The target is a deazaflavin-dependent oxidoreductase of the nitroreductase family, from Actinomycetes. The site of interest combines a stretch of exposed strand with two neighbouring loops, offering both backbone groups for hydrogen bonding and nonpolar side chains for packing.

Target sequence: MPVDATVRAAVEITRAATTAQRTVDITTTGRRTGLARRIEIFFYRVRGEIYLCSGTVPSPSWYVNLLAHPEFTFHLKHGVRADLRATATPVTDEAQRREVLTEIVADLNQPSNPGHLVQPISVADWLNCRLVRITFVD

The starting design is a 65-residue minibinder: QYKLKEVKVDDPDSAIAQILADLLYMIFRRAKRNNGKISDKELESVEKLVKKLRSLGVEVTVVFV

In silico complex, binder last:
């Protein structure tokens, strides 16, 4: 976890977090090119752990890049600005995935989040999503 | 009758667009398990998702029969 208390508080979001507080950039290493690739993405906090989740088809570039090169930079940009070194670990265990995705789906189903456009979303709908756990290096 | 044949969303690079695309693909996967058929409620969702994605500058293709 980051040492700076303000930075740590920005990462330790709750379900009440606004869309902006959940929005970060990540910079990954391109699997084929070796070049830095920066995108905007949501992050989620479940039981004290930090996750990235996406099921964009075809396979999301950020996920493919992290599988090949798990070290990346996590960029806070709304209210608090910080560049944090991190590593990603894919979540592959079915029981662990179901447990985490249940909480992510509950978050997405809140009226303030995009899930309201399709509600209800079930965990079964999200089981194919790419899911990684984030560890900060400091 | 609403039969959803194809969904394609060009590589979105914003957080919101990625989630909207995931929701649209979710409806498509459900439809594929039901011979392409979607309900009136699902059609409304598709229309909302496509409109929002396009407003964000994302290229979206949806084909019905």
């Amino acid at each position: 976890m980051p040492v700076d208390a303000t930075v740590r508080a920005a990462v330790e979001i709750t379900r009440a977090a606004t869309t902006a507080q959940r929005t970060v950039d990540i910079t990954t290493t391109g699997r084929r090119t070796g070049l830095a690739r920066r995108i905007e993405i949501f992050f989620y906090r479940v039981r004290g752990e930090i996750y990235l989740c996406s099921g964009t088809v075809p396979s999301p570039s950020w996920y493919v890049n992290l599988l090949a090169h798990p070290e990346f930079t996590f960029h806070l940009k709304h209210g608090v600005r910080a560049d944090l070194r991190a590593t990603a670990t894919p979540v592959t265990d079915e029981a662990q995935r179901r447990e985490v995705l249940t909480e992510i789906v509950a978050d997405l189903n809140q009226p303030s989040n995009p899930g309201h456009l399709v509600q209800p979303i079930s965990v079964a709908d999200w089981l194919n999503c790419r899911l990684v756990r984030i560890t900060f290096v400091d | 009758q609403y039969k959803l044949k194809e969904v394609k969303v060009d590589d979105p690079d914003s957080a919101i667009a990625q989630i909207l695309a995931d929701l649209l693909y979710m409806i498509f996967r459900r439809a594929k398990r039901n011979n392409g058929k979607i309900s009136d409620k699902e059609l409304e969702s598709v229309e909302k998702l496509v409109k929002k994605l396009r407003s964000l500058g994302v290229e979206v293709t949806v084909v019905f029969v």

On the target, the strand carries E40, I41 and F42. One loop runs from G55 to P60, and the other from N113 to S122, just ahead of D125 and W126. The binder lays its first helix across this surface, with its second helix at the edge near target V118. All structures and outcomes described here are computed, not measured. Each design adds mutations to the working design, meaning the best one so far.

The first design combines A15R and K41R. Binder A15, early in the first helix, rests against target E40, I41 and F42 and hydrogen-bonds to E40 through its backbone, while binder K41 only grazes target Q119. The pair is predicted to destabilize the complex severely, and no reliable binding arrangement emerges. Arginine is probably too large for the space beside the strand, though the two mutations cannot be separated.

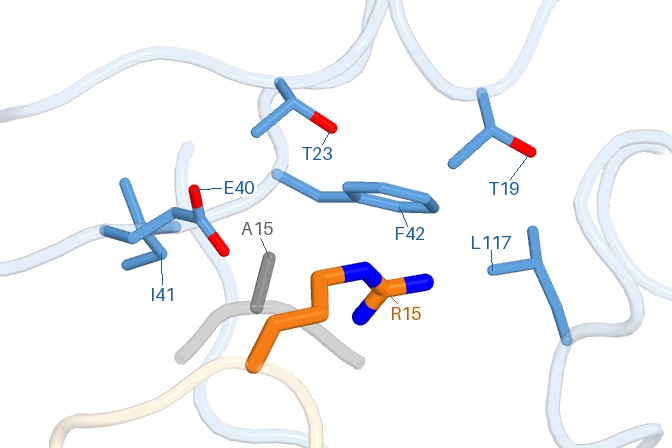
Binder A15R near target E40, I41 and F42, with the old side chain gray, the new one orange and target residues blue. Here and below, any dashes link polar atoms that lie close in one sampled model; the text counts only contacts that most of the models share.

Next come Q18L, R30K, K48R and L49V. Binder Q18 hydrogen-bonds to the target E40 backbone, and R30 bonds to the target P120 backbone and forms a salt bridge with target D125. Binder L49 touches target V118, while K48 has no steady partner. The modelled interface deteriorates sharply. The binder shifts, and although L18 packs against target I41 and F42, positions 30 and 49 lose their contacts. Lysine keeps arginine's charge but may lack the reach and hydrogen-bonding geometry needed here.

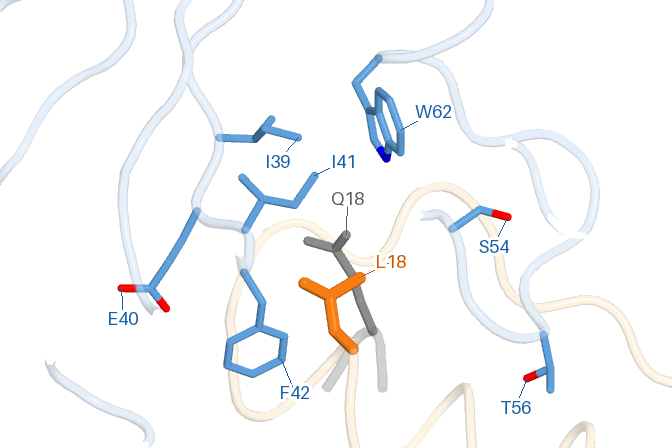
Binder Q18L beside target E40, I41 and F42.

Another design carries M26N, I27L, R33Y and K48M. Binder M26 lies against target V118, I121, D125 and W126, and I27 also meets target V118. Binder R33 brushes target D125, and K48 is free. These mutations are expected to hurt badly. N26 makes only glancing contacts and the other new residues make no steady ones, so a likely cost is leaving the target's nonpolar patch poorly covered.

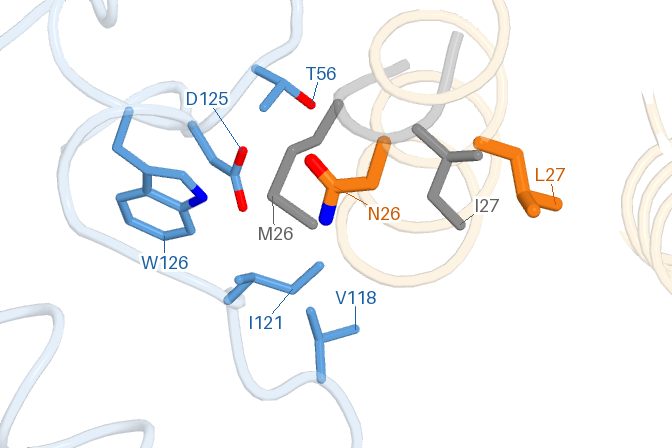
Binder M26N and I27L with target V118, I121, D125 and W126.

D22E is paired with K52F. Binder D22 hydrogen-bonds to the backbone of target G55 and T56 and packs against G55 and W126, whereas binder K52 has no lasting contact. The pair is predicted to destabilize the complex strongly. E22 actually adds hydrogen bonds along target S54 to V57, although binder M26 loses target W126. The longer acid may displace its neighbours, but the contacts do not clearly explain so large a loss.

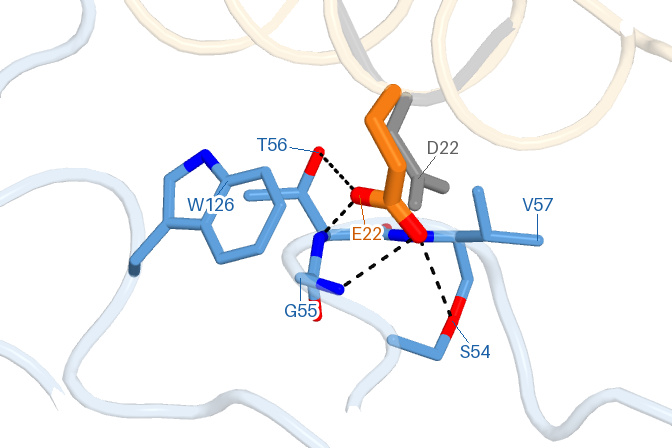
Binder D22E with target S54, G55, T56, V57 and W126.

The starting design then receives I19Q, R29D and K41E. Binder I19 packs against target F42 and P114, R29 has no steady contact, and K41 skims target Q119. The modelled interface improves, and this becomes the working design. Q19 keeps target F42, reaches L108, and hydrogen-bonds to N113 and the G115 backbone. Binder D29 bonds to target T56, while E41 stays peripheral. The new polar contacts plausibly outweigh some lost packing on target V118, though no single mutation can take the credit.

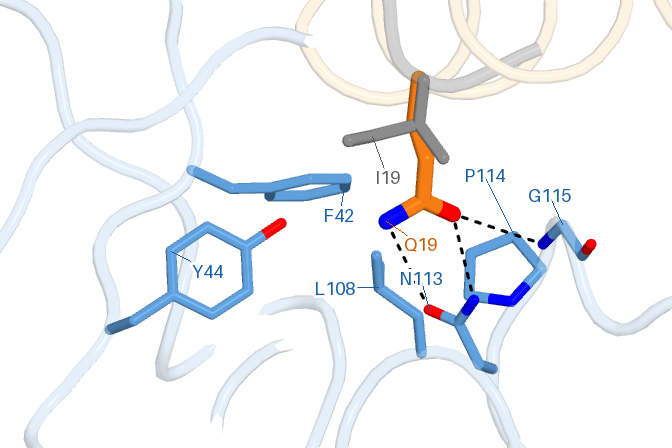
Binder I19Q among target F42, L108, N113, P114 and G115.

On this background come Q18F and M26R. Binder Q18 still bonds to the target E40 backbone, and M26 covers target I121, D125 and W126. The pair is expected to hurt. The binder moves, with F18 meeting target V57, P60 and W62, and R26 retaining only target I121. Binder Q19 also loses target L108 and N113, suggesting that accommodating the larger residues pulls the helix away from useful contacts.

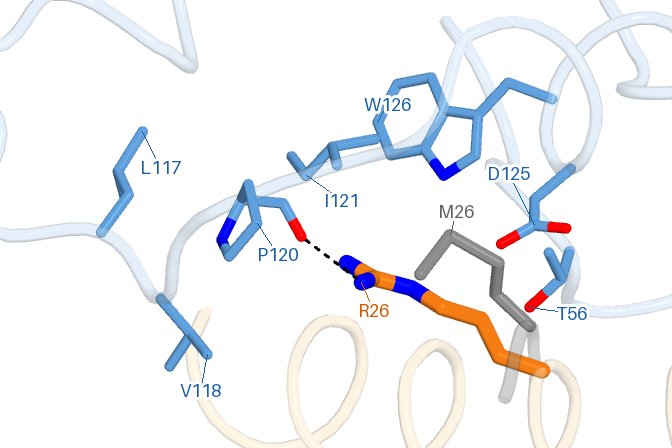
Binder M26R near target I121, D125 and W126.

A21L and L23I alter a binder alanine that grazes target V57 and a leucine seated against target G115, L117, I121 and W126. The modelled interface is essentially unchanged, and neither mutation is kept. I23 has the same partners as leucine and L21 has no steady one, so this pocket seems to tolerate a differently branched nonpolar side chain.

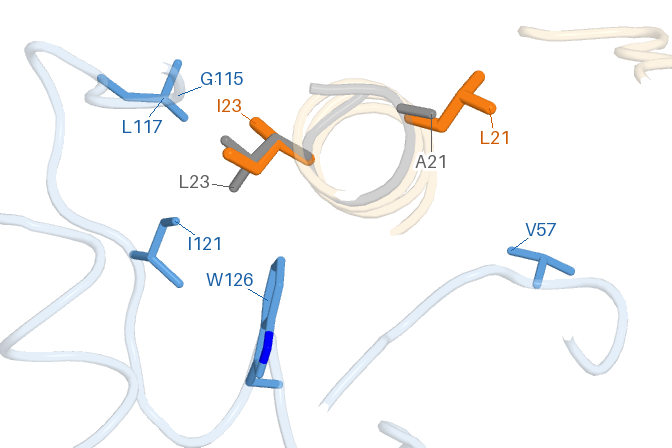
Binder L23I and A21L with target V57, G115, L117, I121 and W126.

A15M, D22N and R30L span the first helix. Binder A15 sits on the target strand, D22 lies against target S54, G55, V57 and W126, and R30 pairs with target D125. Together they are predicted to destabilize the complex greatly, leaving no dependable model of binding. Crowding at position 15 and the loss of charge at 22 or 30 are all plausible causes.

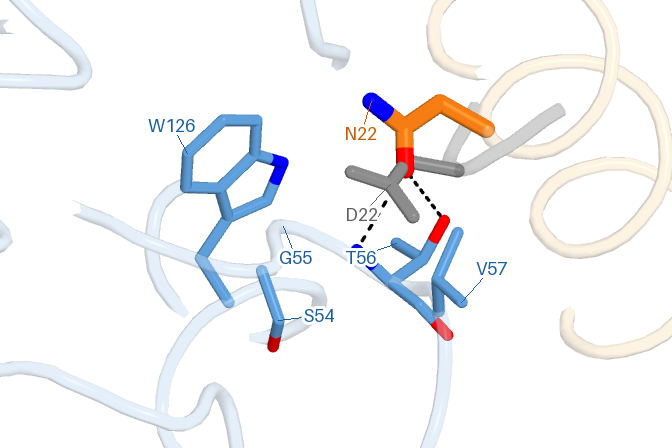
Binder D22N beside target S54, G55, V57 and W126.

The next design has A15I, A21V, D22G and K52R. Binder A15 and D22 hold the contacts just described, A21 brushes target V57, and K52 now bonds to the target P114 backbone. This set is expected to hurt severely, and again the binder cannot be placed with confidence. Isoleucine may crowd the strand, while glycine removes the aspartate side chain and tends to loosen helices.

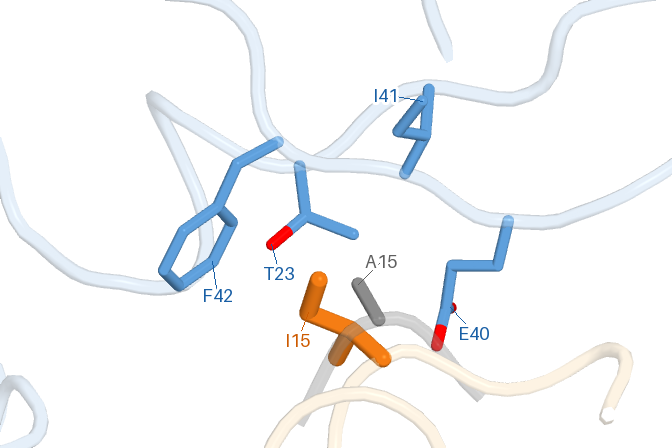
Binder A15I near target T23, E40, I41 and F42.

S45W and K52Y both lie in the binder's second helix, where S45 lightly touches target L117, V118 and Q119 and K52 bonds to target P114. Predicted stability stays about the same, so the working design stands. W45 packs on target V118, and Y52 only skims target L117. Either the new packing offsets the lost hydrogen bond, or neither matters much.

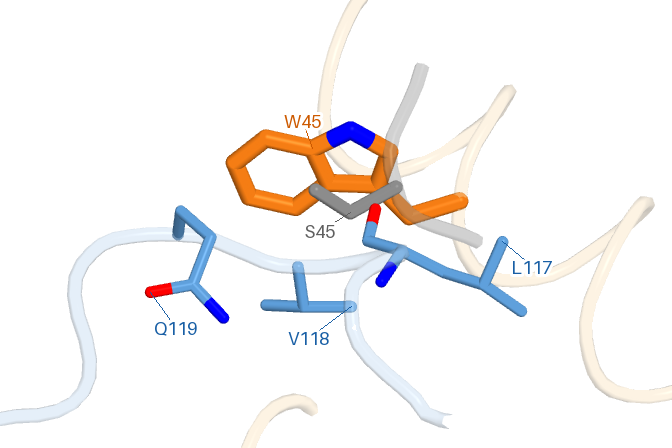
Binder S45W alongside target L117, V118 and Q119.

D11E and K52E change a binder loop residue with no steady contact and the same lysine that bonds to target P114. The pair is predicted to stabilize the complex, and both mutations join the working design. E11 packs against target S61 and hydrogen-bonds to its side chain and backbone, probably helped by glutamate's extra methylene. E52 merely grazes target G115, and binder Q19 switches its backbone partner from target G115 to P114. Either mutation could contribute.

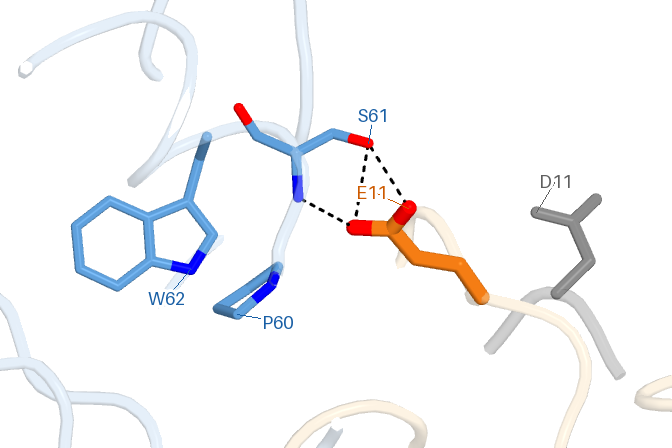
Binder D11E with target P60, S61 and W62.

I16L, L23F and V46A follow. Binder I16 touches target P114, L23 packs against target G115, I121 and W126, and V46 has no steady target contact. The modelled interface deteriorates. L16 keeps its partner and F23 adds target L108 and L117, but binder Q19 loses target L108 and D29 loses its bond to target T56. The ring may disturb its neighbours in this setting, or V46A may weaken the binder's own packing.

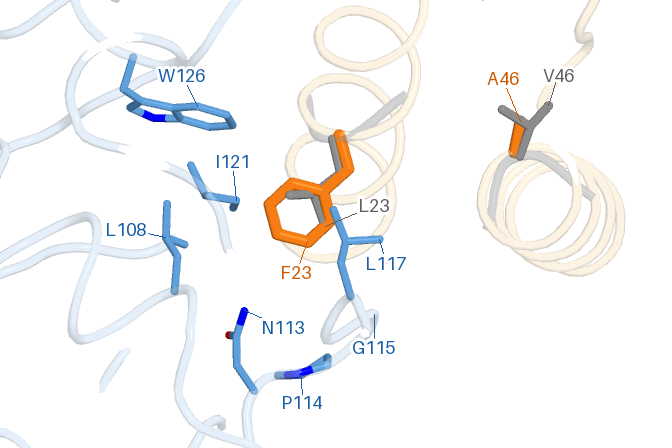
Binder L23F and V46A with target L108, G115, L117, I121 and W126.

K5L is combined with Q19N. Binder K5 is a strand residue without target contacts, while Q19 packs on target F42 and L108 and bonds to N113 and the P114 backbone. The mutations are expected to make little difference and are not carried forward. N19 keeps target F42 and the P114 bond, hinting that the reach to target L108 and N113 is dispensable.

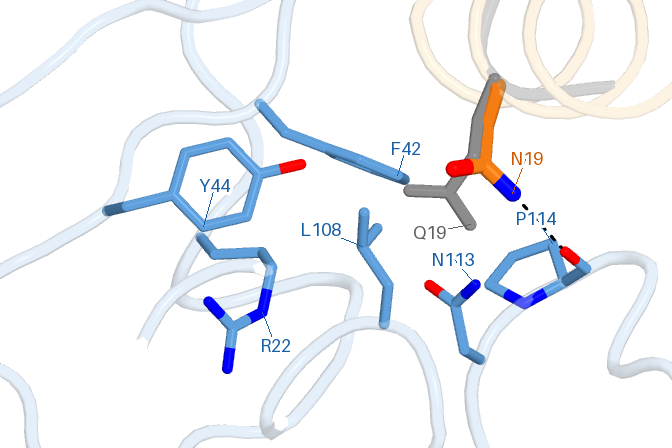
Binder Q19N near target F42, L108, N113 and P114.

E11D and Y25Q shorten the binder glutamate at target S61 and replace a tyrosine lying on target T56, V57 and P58. The pair is predicted to destabilize the complex. D11 retains the hydrogen bonds but not the packing, and Q25 touches the same residues as tyrosine. Both smaller side chains probably cover less surface, even though their partners stay the same.

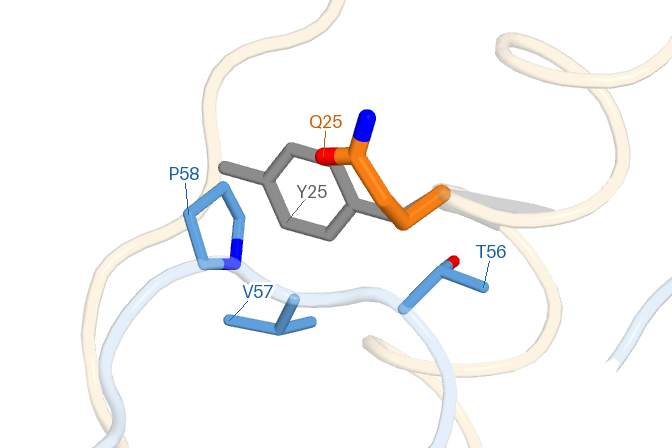
Binder Y25Q beside target T56, V57 and P58.

Another design brings Q19H, D29K, E42Y and S45R. Binder Q19 bonds to target N113 and P114, and D29 to target T56, while binder E42 and S45 graze target Q119 and L117, respectively. The modelled interface deteriorates greatly. H19 still packs but makes no hydrogen bonds, and K29 and Y42 have no steady contact. R45 gains a bond to target Q119, apparently too little to replace the polar contacts lost from the first helix.

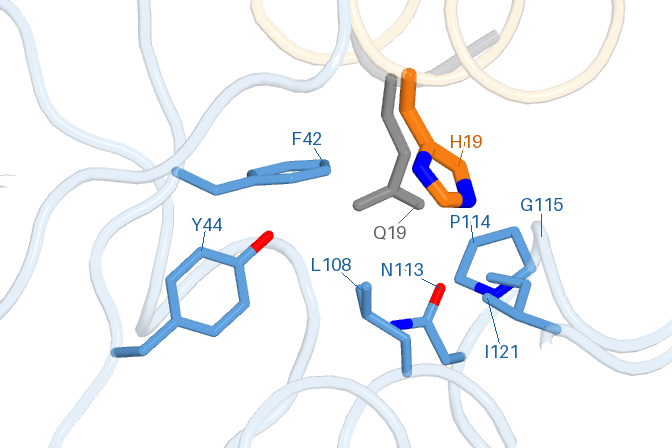
Binder Q19H among target F42, L108, N113 and P114.

Q18R, M26N and E52S replace the binder glutamine bonded to target E40, the methionine on target I121, D125 and W126, and the glutamate skimming target G115. They are expected to hurt considerably. R18 preserves the bond and adds target I39, while S52 is free. N26 contacts target T56 and D125, but neither it nor binder L23 now touches target W126. Uncovering that tryptophan is a likely cost.

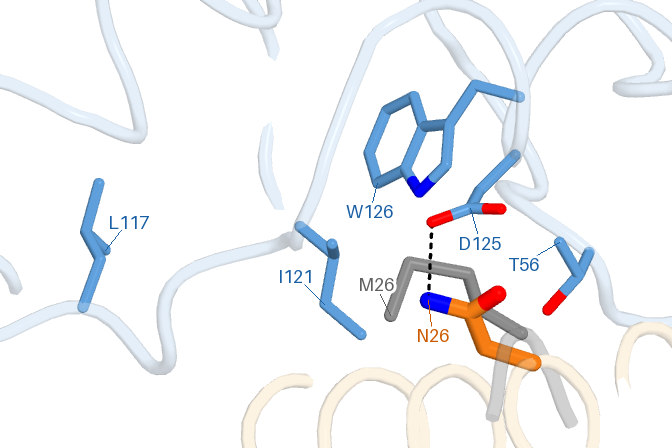
Binder M26N with target T56, I121, D125 and W126.

Q18I, L20Y, L23F and M26T all fall in the first helix. Binder Q18 bonds to target E40, L20 brushes target P114 and G115, and L23 and M26 share target I121 and W126. The set is predicted to stabilize the complex and becomes the working design. I18 gives up its hydrogen bond, but binder A15 gains a backbone bond to target E40. Y20 packs on target P114 and G115, and F23 extends to target L108 and L117. T26 touches target L117 and D125 and hydrogen-bonds to W126. Since L23F earlier appeared in a poorer design, its value may depend on its neighbours, with the smaller threonine perhaps making room for the ring.

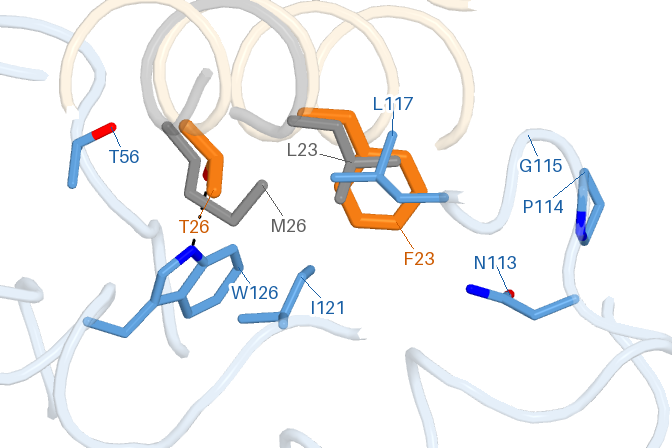
Binder L23F and M26T with target G115, L117, I121 and W126.

This design is the best overall, with a confidently modelled interface that is predicted to be far better than the starting one. It carries D11E, Q18I, I19Q, L20Y, L23F, M26T, R29D, K41E and K52E.

Final sequence: QYKLKEVKVDEPDSAIAIQYADFLYTIFDRAKRNNGKISDEELESVEKLVKELRSLGVEVTVVFV

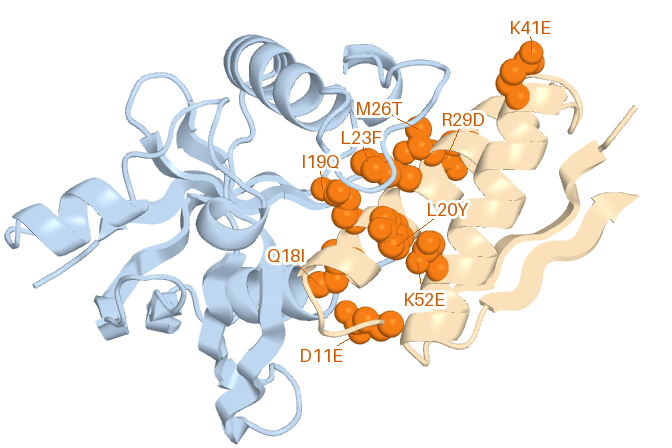
The whole final complex, with the target pale blue, the binder pale orange and side chains that differ from the start as orange spheres.

The predictions favor a binder whose first helix and preceding loop carry the interface. At the target strand, they favor backbone hydrogen bonds from binder D13 and A15 to target E40, with a small side chain at 15 and nonpolar packing from 16. Toward target G55 to S61, they favor aspartates at binder positions 22 and 29, tyrosine at 25 and glutamate at 11. Along the other target loop, they favor an amide at binder position 19 that bonds to the backbone, and aromatics at 20 and 23 together with threonine at 26. Binder R30 and R33 complete the interface through salt bridges to target D125.

The predictions disfavor bulk at binder position 15, replacing D22 or R30 even with similar residues, asparagine or arginine at 26, and changes that uncover target W126 or remove the hydrogen bonds of binder positions 19 and 29. Extra contacts from the second helix show no clear benefit. Because every design changes several residues at once, these preferences are best supported as combinations and are less certain for any one position.